Editing a nanobody against steroid delta-isomerase

The target is steroid delta-isomerase from Pseudomonadota: MPSHEQKVAVVQAYIDAFAKGDPAAVAALFAPGASVEDPVGTGAHVGHDAILAFYTESMKTGAKLKLEGPVRTAGDYAAFAFSVSLAFKDTARIDVIDTFRFNEDGKVVEMRAYFGPNNMQGM

The starting nanobody, numbered sequentially along its chain, is: QLQLVESGGGLVQAGGSMRLSCAASGTILSYSFGWHRQAPGKQRELVAKIFLFSPTYDDSVKGRFTISRDNTKNTVYLQMNSLKVEDTAVYYCAAGKGDDSKYGYWGQGTQVTVSS

Predicted complex (target, then binder):
């Protein structure tokens, strides 16, 4: 299992990939057959091609992520709160919590994003 | 007040393709969009919806229809391939806040007619 520091490094790599607009860098963090549900309730994107396509589309907004407090880790999981700003709509803010579940190789096998309409402002 | 205008409907032969557009009067990112259709004598039915970047489809159109969005053009699309006579209907674009199916904003509809 990855250490706390290794899990935090993956979270930081995720945030940095958005800063660069690099969806391939995000997809590389995931294990083969991993899932992304973003937000929860909308159905999962499963496997490398689906995950890459999802992040390619979401990054067209120019989304930037800012951590809002420390990354939490427990067992196989990390959980982190962050805010999203959008390049095409400078008043927009989305407040999100993500969870990552890791495999023994330190790859993400499951990502779930928690937010709804009450967490979206300035849209 | 979000206003929606559909375009792209018309006559097409079975097996053909057509793309519908739904132009919105404002920023669309936070809205859920649904394409609905109503055939003569039938109730209006949801055929595809999208919230953010996650589409969902009715089983009758899976693999044939694709919903997409362009947030910079404030436009939602429905690409319809392998069209069948039973796809003949008035197609409506609808929008609501959040990820539910409660749509408070509707377009006027565009006719799609699929001939054999």

All structures and binding outcomes here are predictions from a modeled interface, not measurements.

The first mutant carries F53→N in the binder's CDR2. What F53 touches is unknown, because the starting design cannot be placed reliably on the target. The mutant's predicted affinity is decreased relative to the reference, meaning the best design so far, here the start. Its placement is uncertain too, so contacts cannot explain the result. F53 stays.

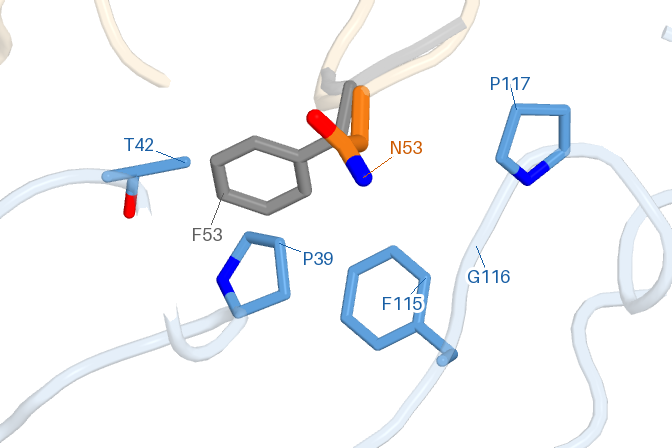
F53→N with the old binder laid onto the new pose, showing the old side chain in gray, the new in orange, and target P39, T42, F115 and P117 in blue. Only one of the repeated predictions is pictured each time, with dashes for its possible hydrogen bonds; the text counts only contacts that most of the models share.

The next mutant, L52→F/T56→H, changes two CDR2 residues whose contacts are likewise unknown. With both edits in place, predicted binding is stronger than for the reference. The binder now has a defined pose, with F52 against target P39, F54 and F115, while binder H56 makes no consistent contact. An aromatic ring plausibly suits this nonpolar patch, although neither edit is tested alone. Both are carried forward.

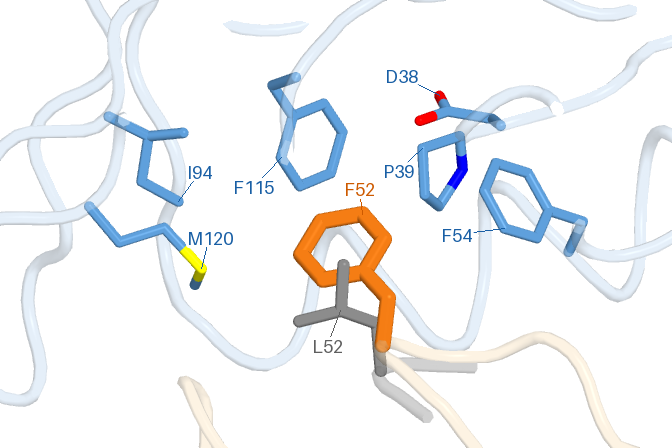
L52→F near target P39, F54, I94 and F115.

Consider S30→K in CDR1, where the serine lies against target M120. Relative to the reference, predicted affinity is neither raised nor lowered. The lysine keeps that contact and also reaches target P117, but the extra packing may only offset the cost of ordering a long, flexible side chain. S30 stays.

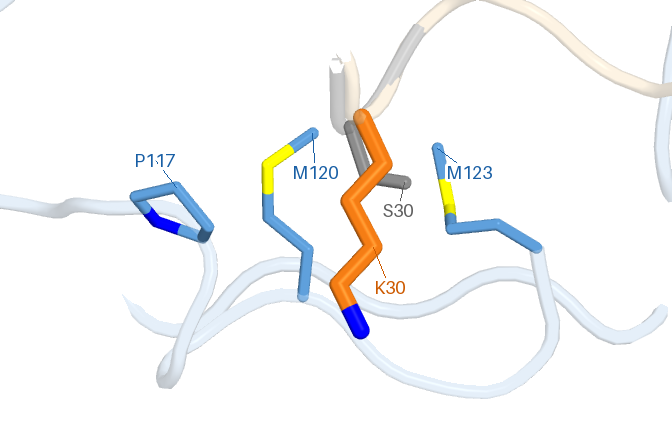
S30→K beside target P117, M120 and M123.

L29→G removes a CDR1 side chain that nestles among target F88, M120 and M123. Predicted binding after this edit is weaker, and the binder no longer has a dependable pose. Glycine probably leaves these hydrophobic residues without a partner, and it may loosen the loop as well. The reference keeps L29.

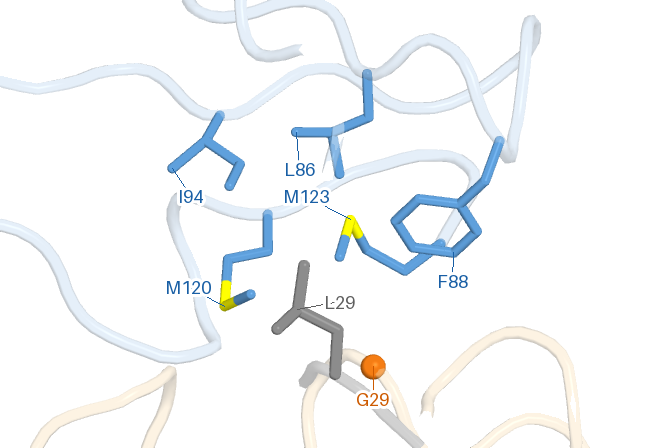
L29→G among target L86, F88, I94, M120 and M123.

T27→Q changes a CDR1 threonine that rests on target M123 and hydrogen-bonds to its backbone. Computed binding for this mutant is essentially unaltered. The glutamine still touches M123 but lacks the hydrogen bond, which suggests that this bond adds little, as often happens where water can take a polar group's place. T27 is retained.

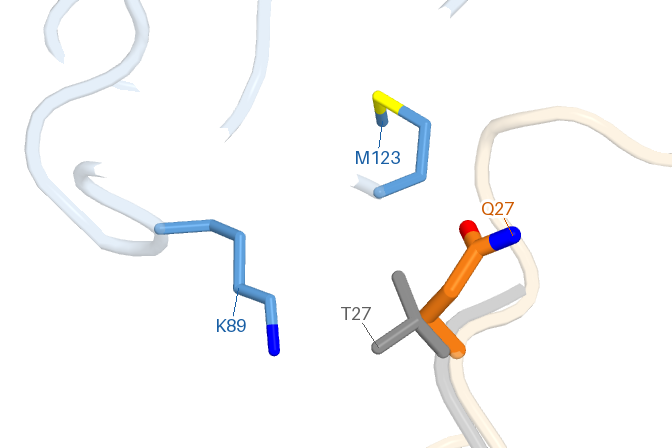
T27→Q next to target K89 and M123.

Mutant F53→S replaces a CDR2 ring that, in the reference, lies along a target helix at F54, E57, S58 and T61. Predicted affinity is greatly decreased, and no reliable pose remains. The likely reason is that a phenyl ring fits this helical surface closely, and a small polar serine cannot reproduce the fit. F53 stays.

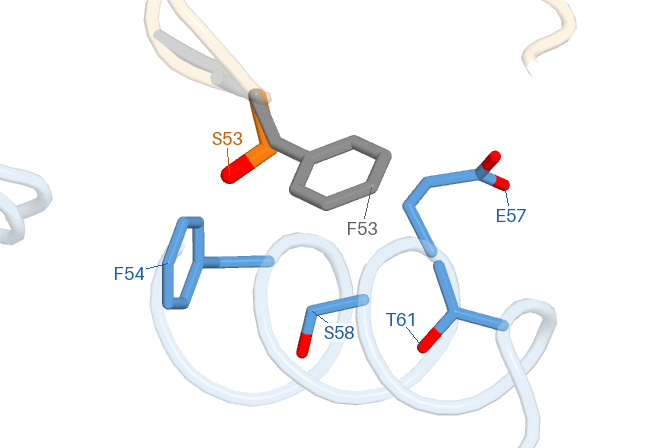
F53→S laid onto the earlier design's pose, with target F54, E57, S58 and T61.

S54→T adds a methyl group to a CDR2 serine that touches target T42 and hydrogen-bonds to target T42, H45 and the backbone of D38. With the edit in place, modeled binding is about the same as for the reference. The threonine leans on T42 and H45 and keeps only the bond to H45. Elsewhere, binder F52 gains contact with target M120, while binder F51 loses target P117. These changes may cancel out, and S54 remains.

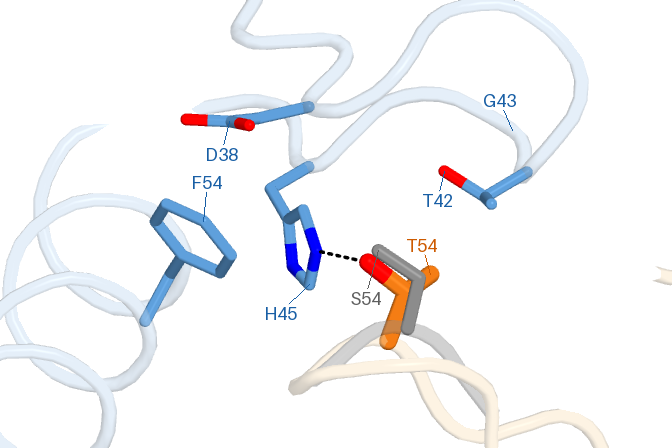
S54→T with target D38, T42, G43 and H45.

Consider F51→L in CDR2, where the phenylalanine touches target P39, T42 and P117. Predicted affinity is raised relative to the reference. The leucine touches only T42, and binder T27 gains a hydrogen bond to target K89. Meanwhile binder F53 loses target T61, and binder S54 loses its bonds to target D38 and T42. These contacts do not readily explain the gain, though a smaller side chain may let the loops settle with less strain. This mutant becomes the reference.

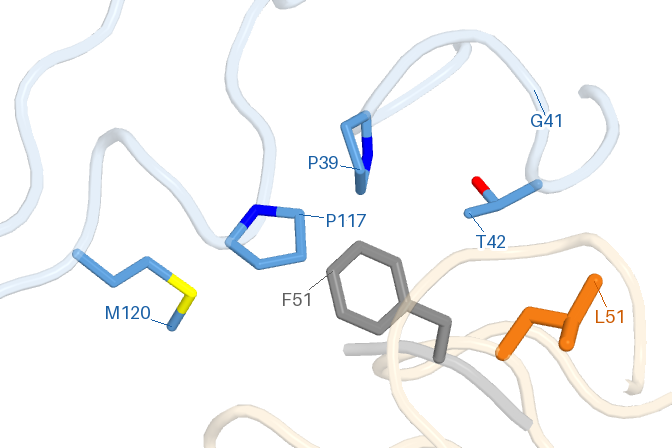
F51→L near target P39, G41, T42 and P117.

P55→I changes a CDR2 proline that has no lasting contact with the target. Predicted binding after the edit is far weaker, and the mutant cannot be positioned with confidence. Lost contacts at this position offer no explanation. Proline restricts the backbone, so it may hold the neighboring binder residues in the shape that meets the target. P55 is kept.

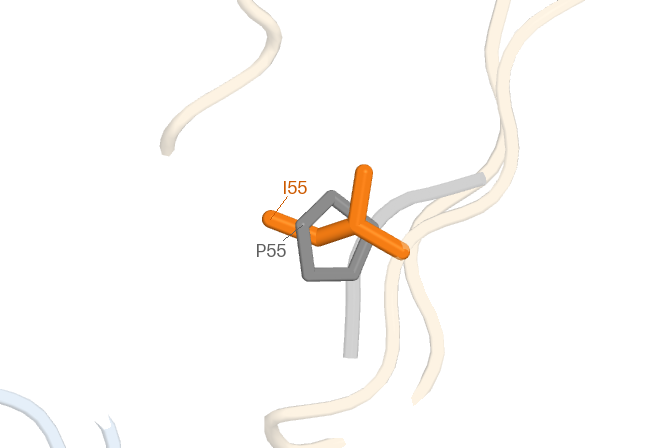
P55→I laid onto the earlier design's pose, with no target residue near enough to draw.

F53→W enlarges the binder ring that now rests on target F54, E57 and S58. The computed result is much weaker binding, with no trustworthy pose. Tryptophan is still aromatic, but its fused rings may be too bulky to lie against the helix without displacing the rest of CDR2. The reference is unchanged.

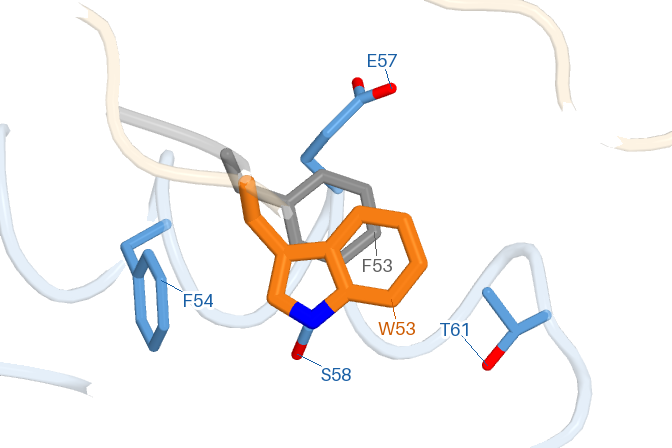
F53→W beside target F54, E57, S58 and T61.

Mutant F53→L puts a branched aliphatic side chain in place of the same ring on target F54, E57 and S58. Predicted affinity is sharply decreased, and the binder's placement becomes uncertain. Hydrophobicity alone seems insufficient, perhaps because leucine lacks the flat face that phenylalanine offers to the helix. F53 stays.

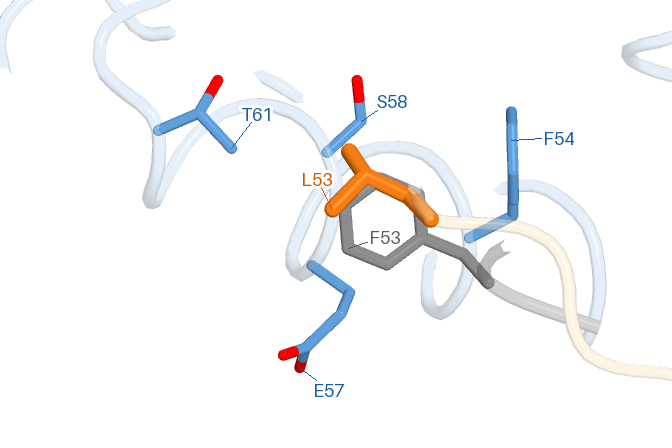
F53→L near target F54, E57, S58 and T61.

F53→H offers a smaller aromatic ring where the phenylalanine meets target F54, E57 and S58. With histidine in place, binding is predicted to be far weaker than for the reference, and no clear pose emerges. Imidazole covers less surface and has nitrogens that are costly to bury without partners. The site appears sensitive to size, shape and polarity together, and F53 is retained.

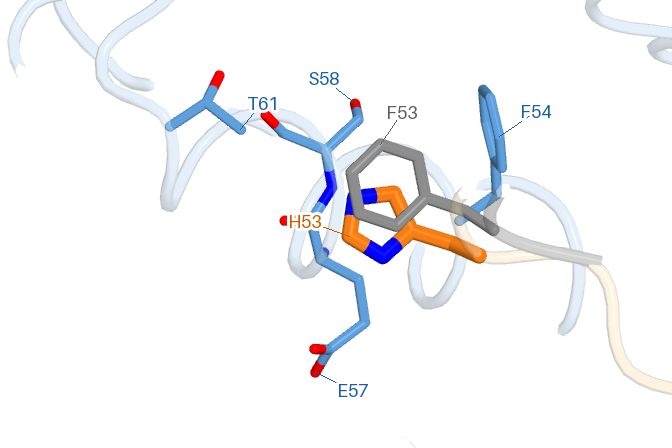
F53→H laid onto the earlier design's pose, alongside target F54, E57, S58 and T61.

Consider G98→L in CDR3, where the glycine only grazes target P117. Relative to the reference, predicted affinity is raised. The leucine sits against P117, and binder D99 now reaches that residue too. A proline ring offers a nonpolar surface, which leucine can probably cover far better than glycine does. L98 joins the reference.

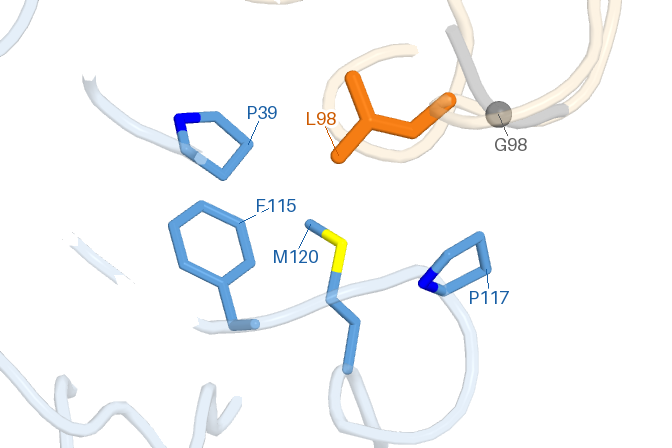
G98→L with target P39, F115, P117 and M120.

F53→W is next made in the reference that carries L98, where the phenylalanine still contacts target F54, E57 and S58. Predicted binding after the edit is much weaker, and the pose is unresolved. The added CDR3 packing apparently cannot make up for a poor fit at the helix. F53 remains.

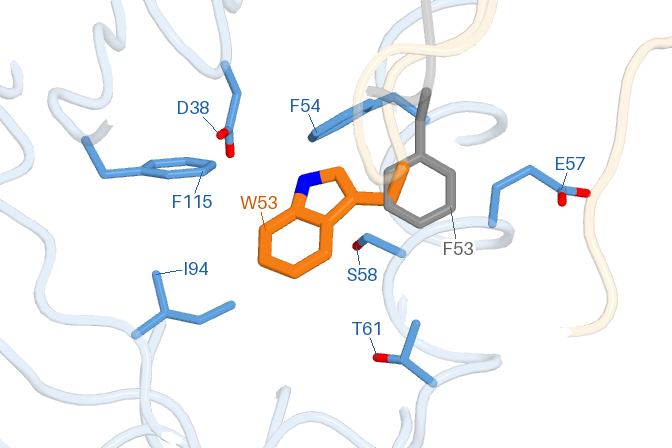
F53→W among target D38, F54, E57, S58, I94 and F115.

S30→N/L98→H alters two binder loops, replacing the CDR1 serine on target M120 and the CDR3 leucine on target P117. Computed binding for the pair is weaker. Each new residue keeps its predecessor's partner, so the contacts do not reveal the cause. Histidine may cover the proline less favorably than leucine, but the asparagine could also be responsible. Neither edit is kept.

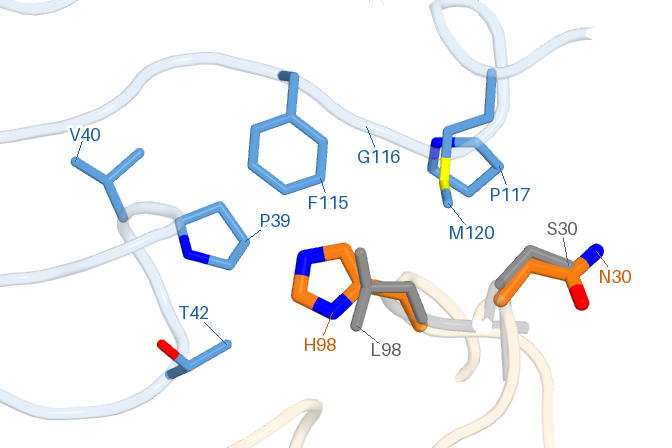
S30→N/L98→H near target P39, F115, P117 and M120.

Mutant L29→S/S54→N replaces the CDR1 leucine lying on target M120 and M123, along with the CDR2 serine that touches target T42 and hydrogen-bonds to target H45. Predicted affinity is greatly decreased, and the binder has no settled position. Lost hydrophobic packing at binder position 29 would agree with the L29→G result, though the larger asparagine may also disturb CDR2. L29 and S54 both stay.

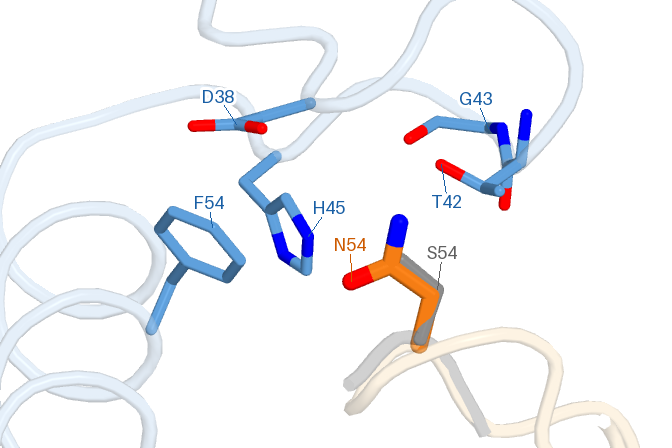
S54→N laid onto the earlier design's pose, with target D38, T42, G43 and H45.

S30→D introduces a negative charge where the CDR1 serine meets target M120. With aspartate in place, predicted binding is stronger than for the reference. The new side chain touches target M123 as well as M120, so a closer fit along the methionines may contribute. No salt bridge appears, and lysine here made little difference, so a simple charge explanation has little support. D30 is carried forward.

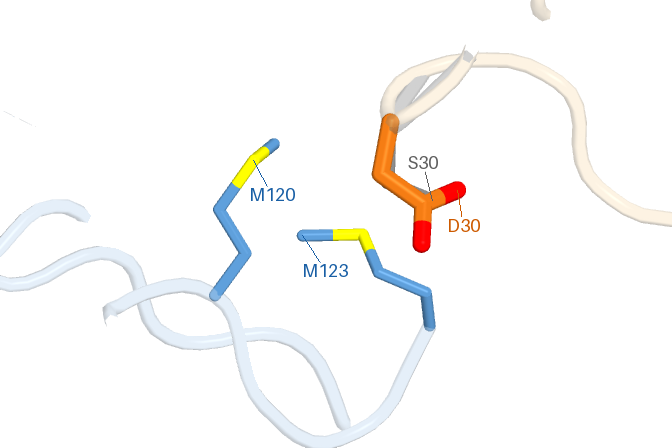
S30→D beside target M120 and M123.

Consider F53→W in the reference that now includes D30, with the phenylalanine still set against target F54, E57 and S58. Predicted affinity is lowered by a wide margin, and the mutant cannot be placed reliably. The same outcome in three backgrounds suggests a local problem with tryptophan's fit. The reference keeps F53.

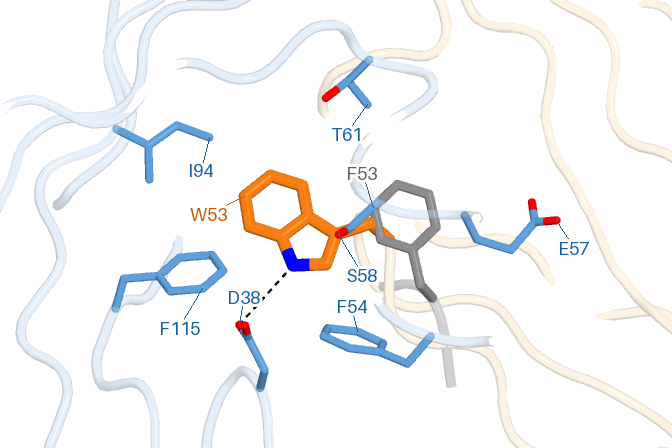
F53→W with target D38, F54, E57, S58, T61 and F115.

F52→Y adds a hydroxyl to the CDR2 ring that lies against target P39 and F115. Predicted binding after this edit is weaker. The tyrosine keeps those partners, while binder T27 trades its hydrogen bond to target K89 for simple packing. The hydroxyl may be costly to bury in a nonpolar patch, or it may nudge the binder enough to break that distant bond. F52 stays.

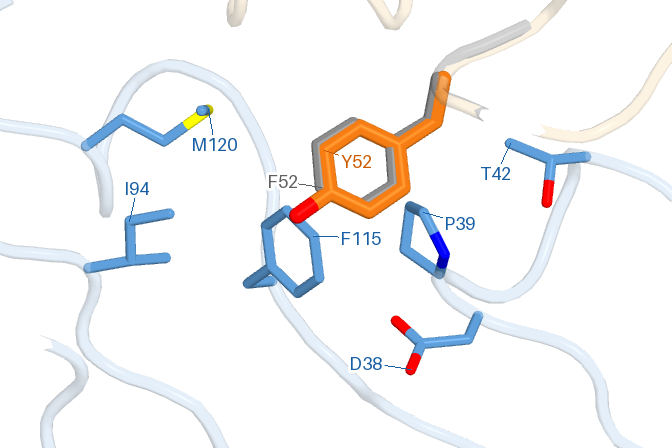
F52→Y near target D38, P39, I94 and F115.

The best design overall carries S30→D/F51→L/L52→F/T56→H/G98→L and is predicted to bind far more strongly than the start, with moderate confidence in its modeled interface. Its sequence is: QLQLVESGGGLVQAGGSMRLSCAASGTILDYSFGWHRQAPGKQRELVAKILFFSPHYDDSVKGRFTISRDNTKNTVYLQMNSLKVEDTAVYYCAAGKLDDSKYGYWGQGTQVTVSS

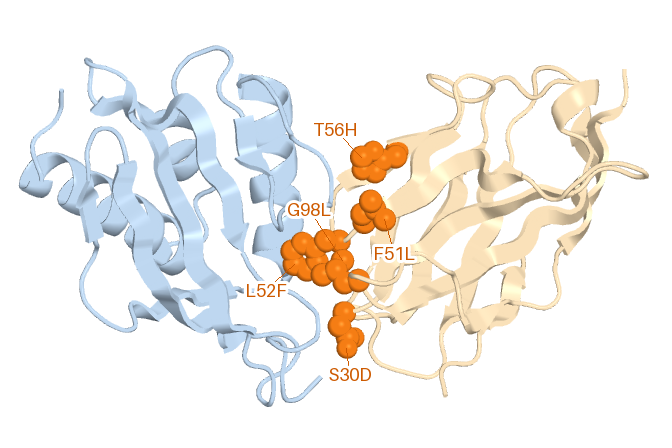
The whole final complex, with the target in pale blue, the binder in pale orange, and side chains that differ from the start as orange spheres.

Against this target, the predictions favor a largely hydrophobic interface built around neighboring phenylalanines in CDR2. Binder F52 covers target P39 and F115, and binder F53 lies on the target helix at F54, E57 and S58. Around them, the binder does best with leucine at 51 against target T42, serine or threonine at 54 to hydrogen-bond with target H45, and proline at 55, probably for loop shape. Binder H56 bonds to the backbone of target T42 in the final model, though its own contribution is untested.

In CDR1, the predictions favor leucine at 29 among target F88, M120 and M123, and aspartate at 30 beside the same methionines. Binder T27 hydrogen-bonds to target K89 and the M123 backbone, although glutamine does about as well in an earlier reference. The binder's framework residues N71 and T72 also rest on target F88. In CDR3, leucine at 98 is favored for covering target P117, alongside binder D99.

The predictions argue most consistently against replacing binder F53, whether with a polar residue, leucine, histidine or tryptophan. They also disfavor isoleucine for the binder's P55, a hydroxyl on its F52 ring, and loss of its L29 side chain.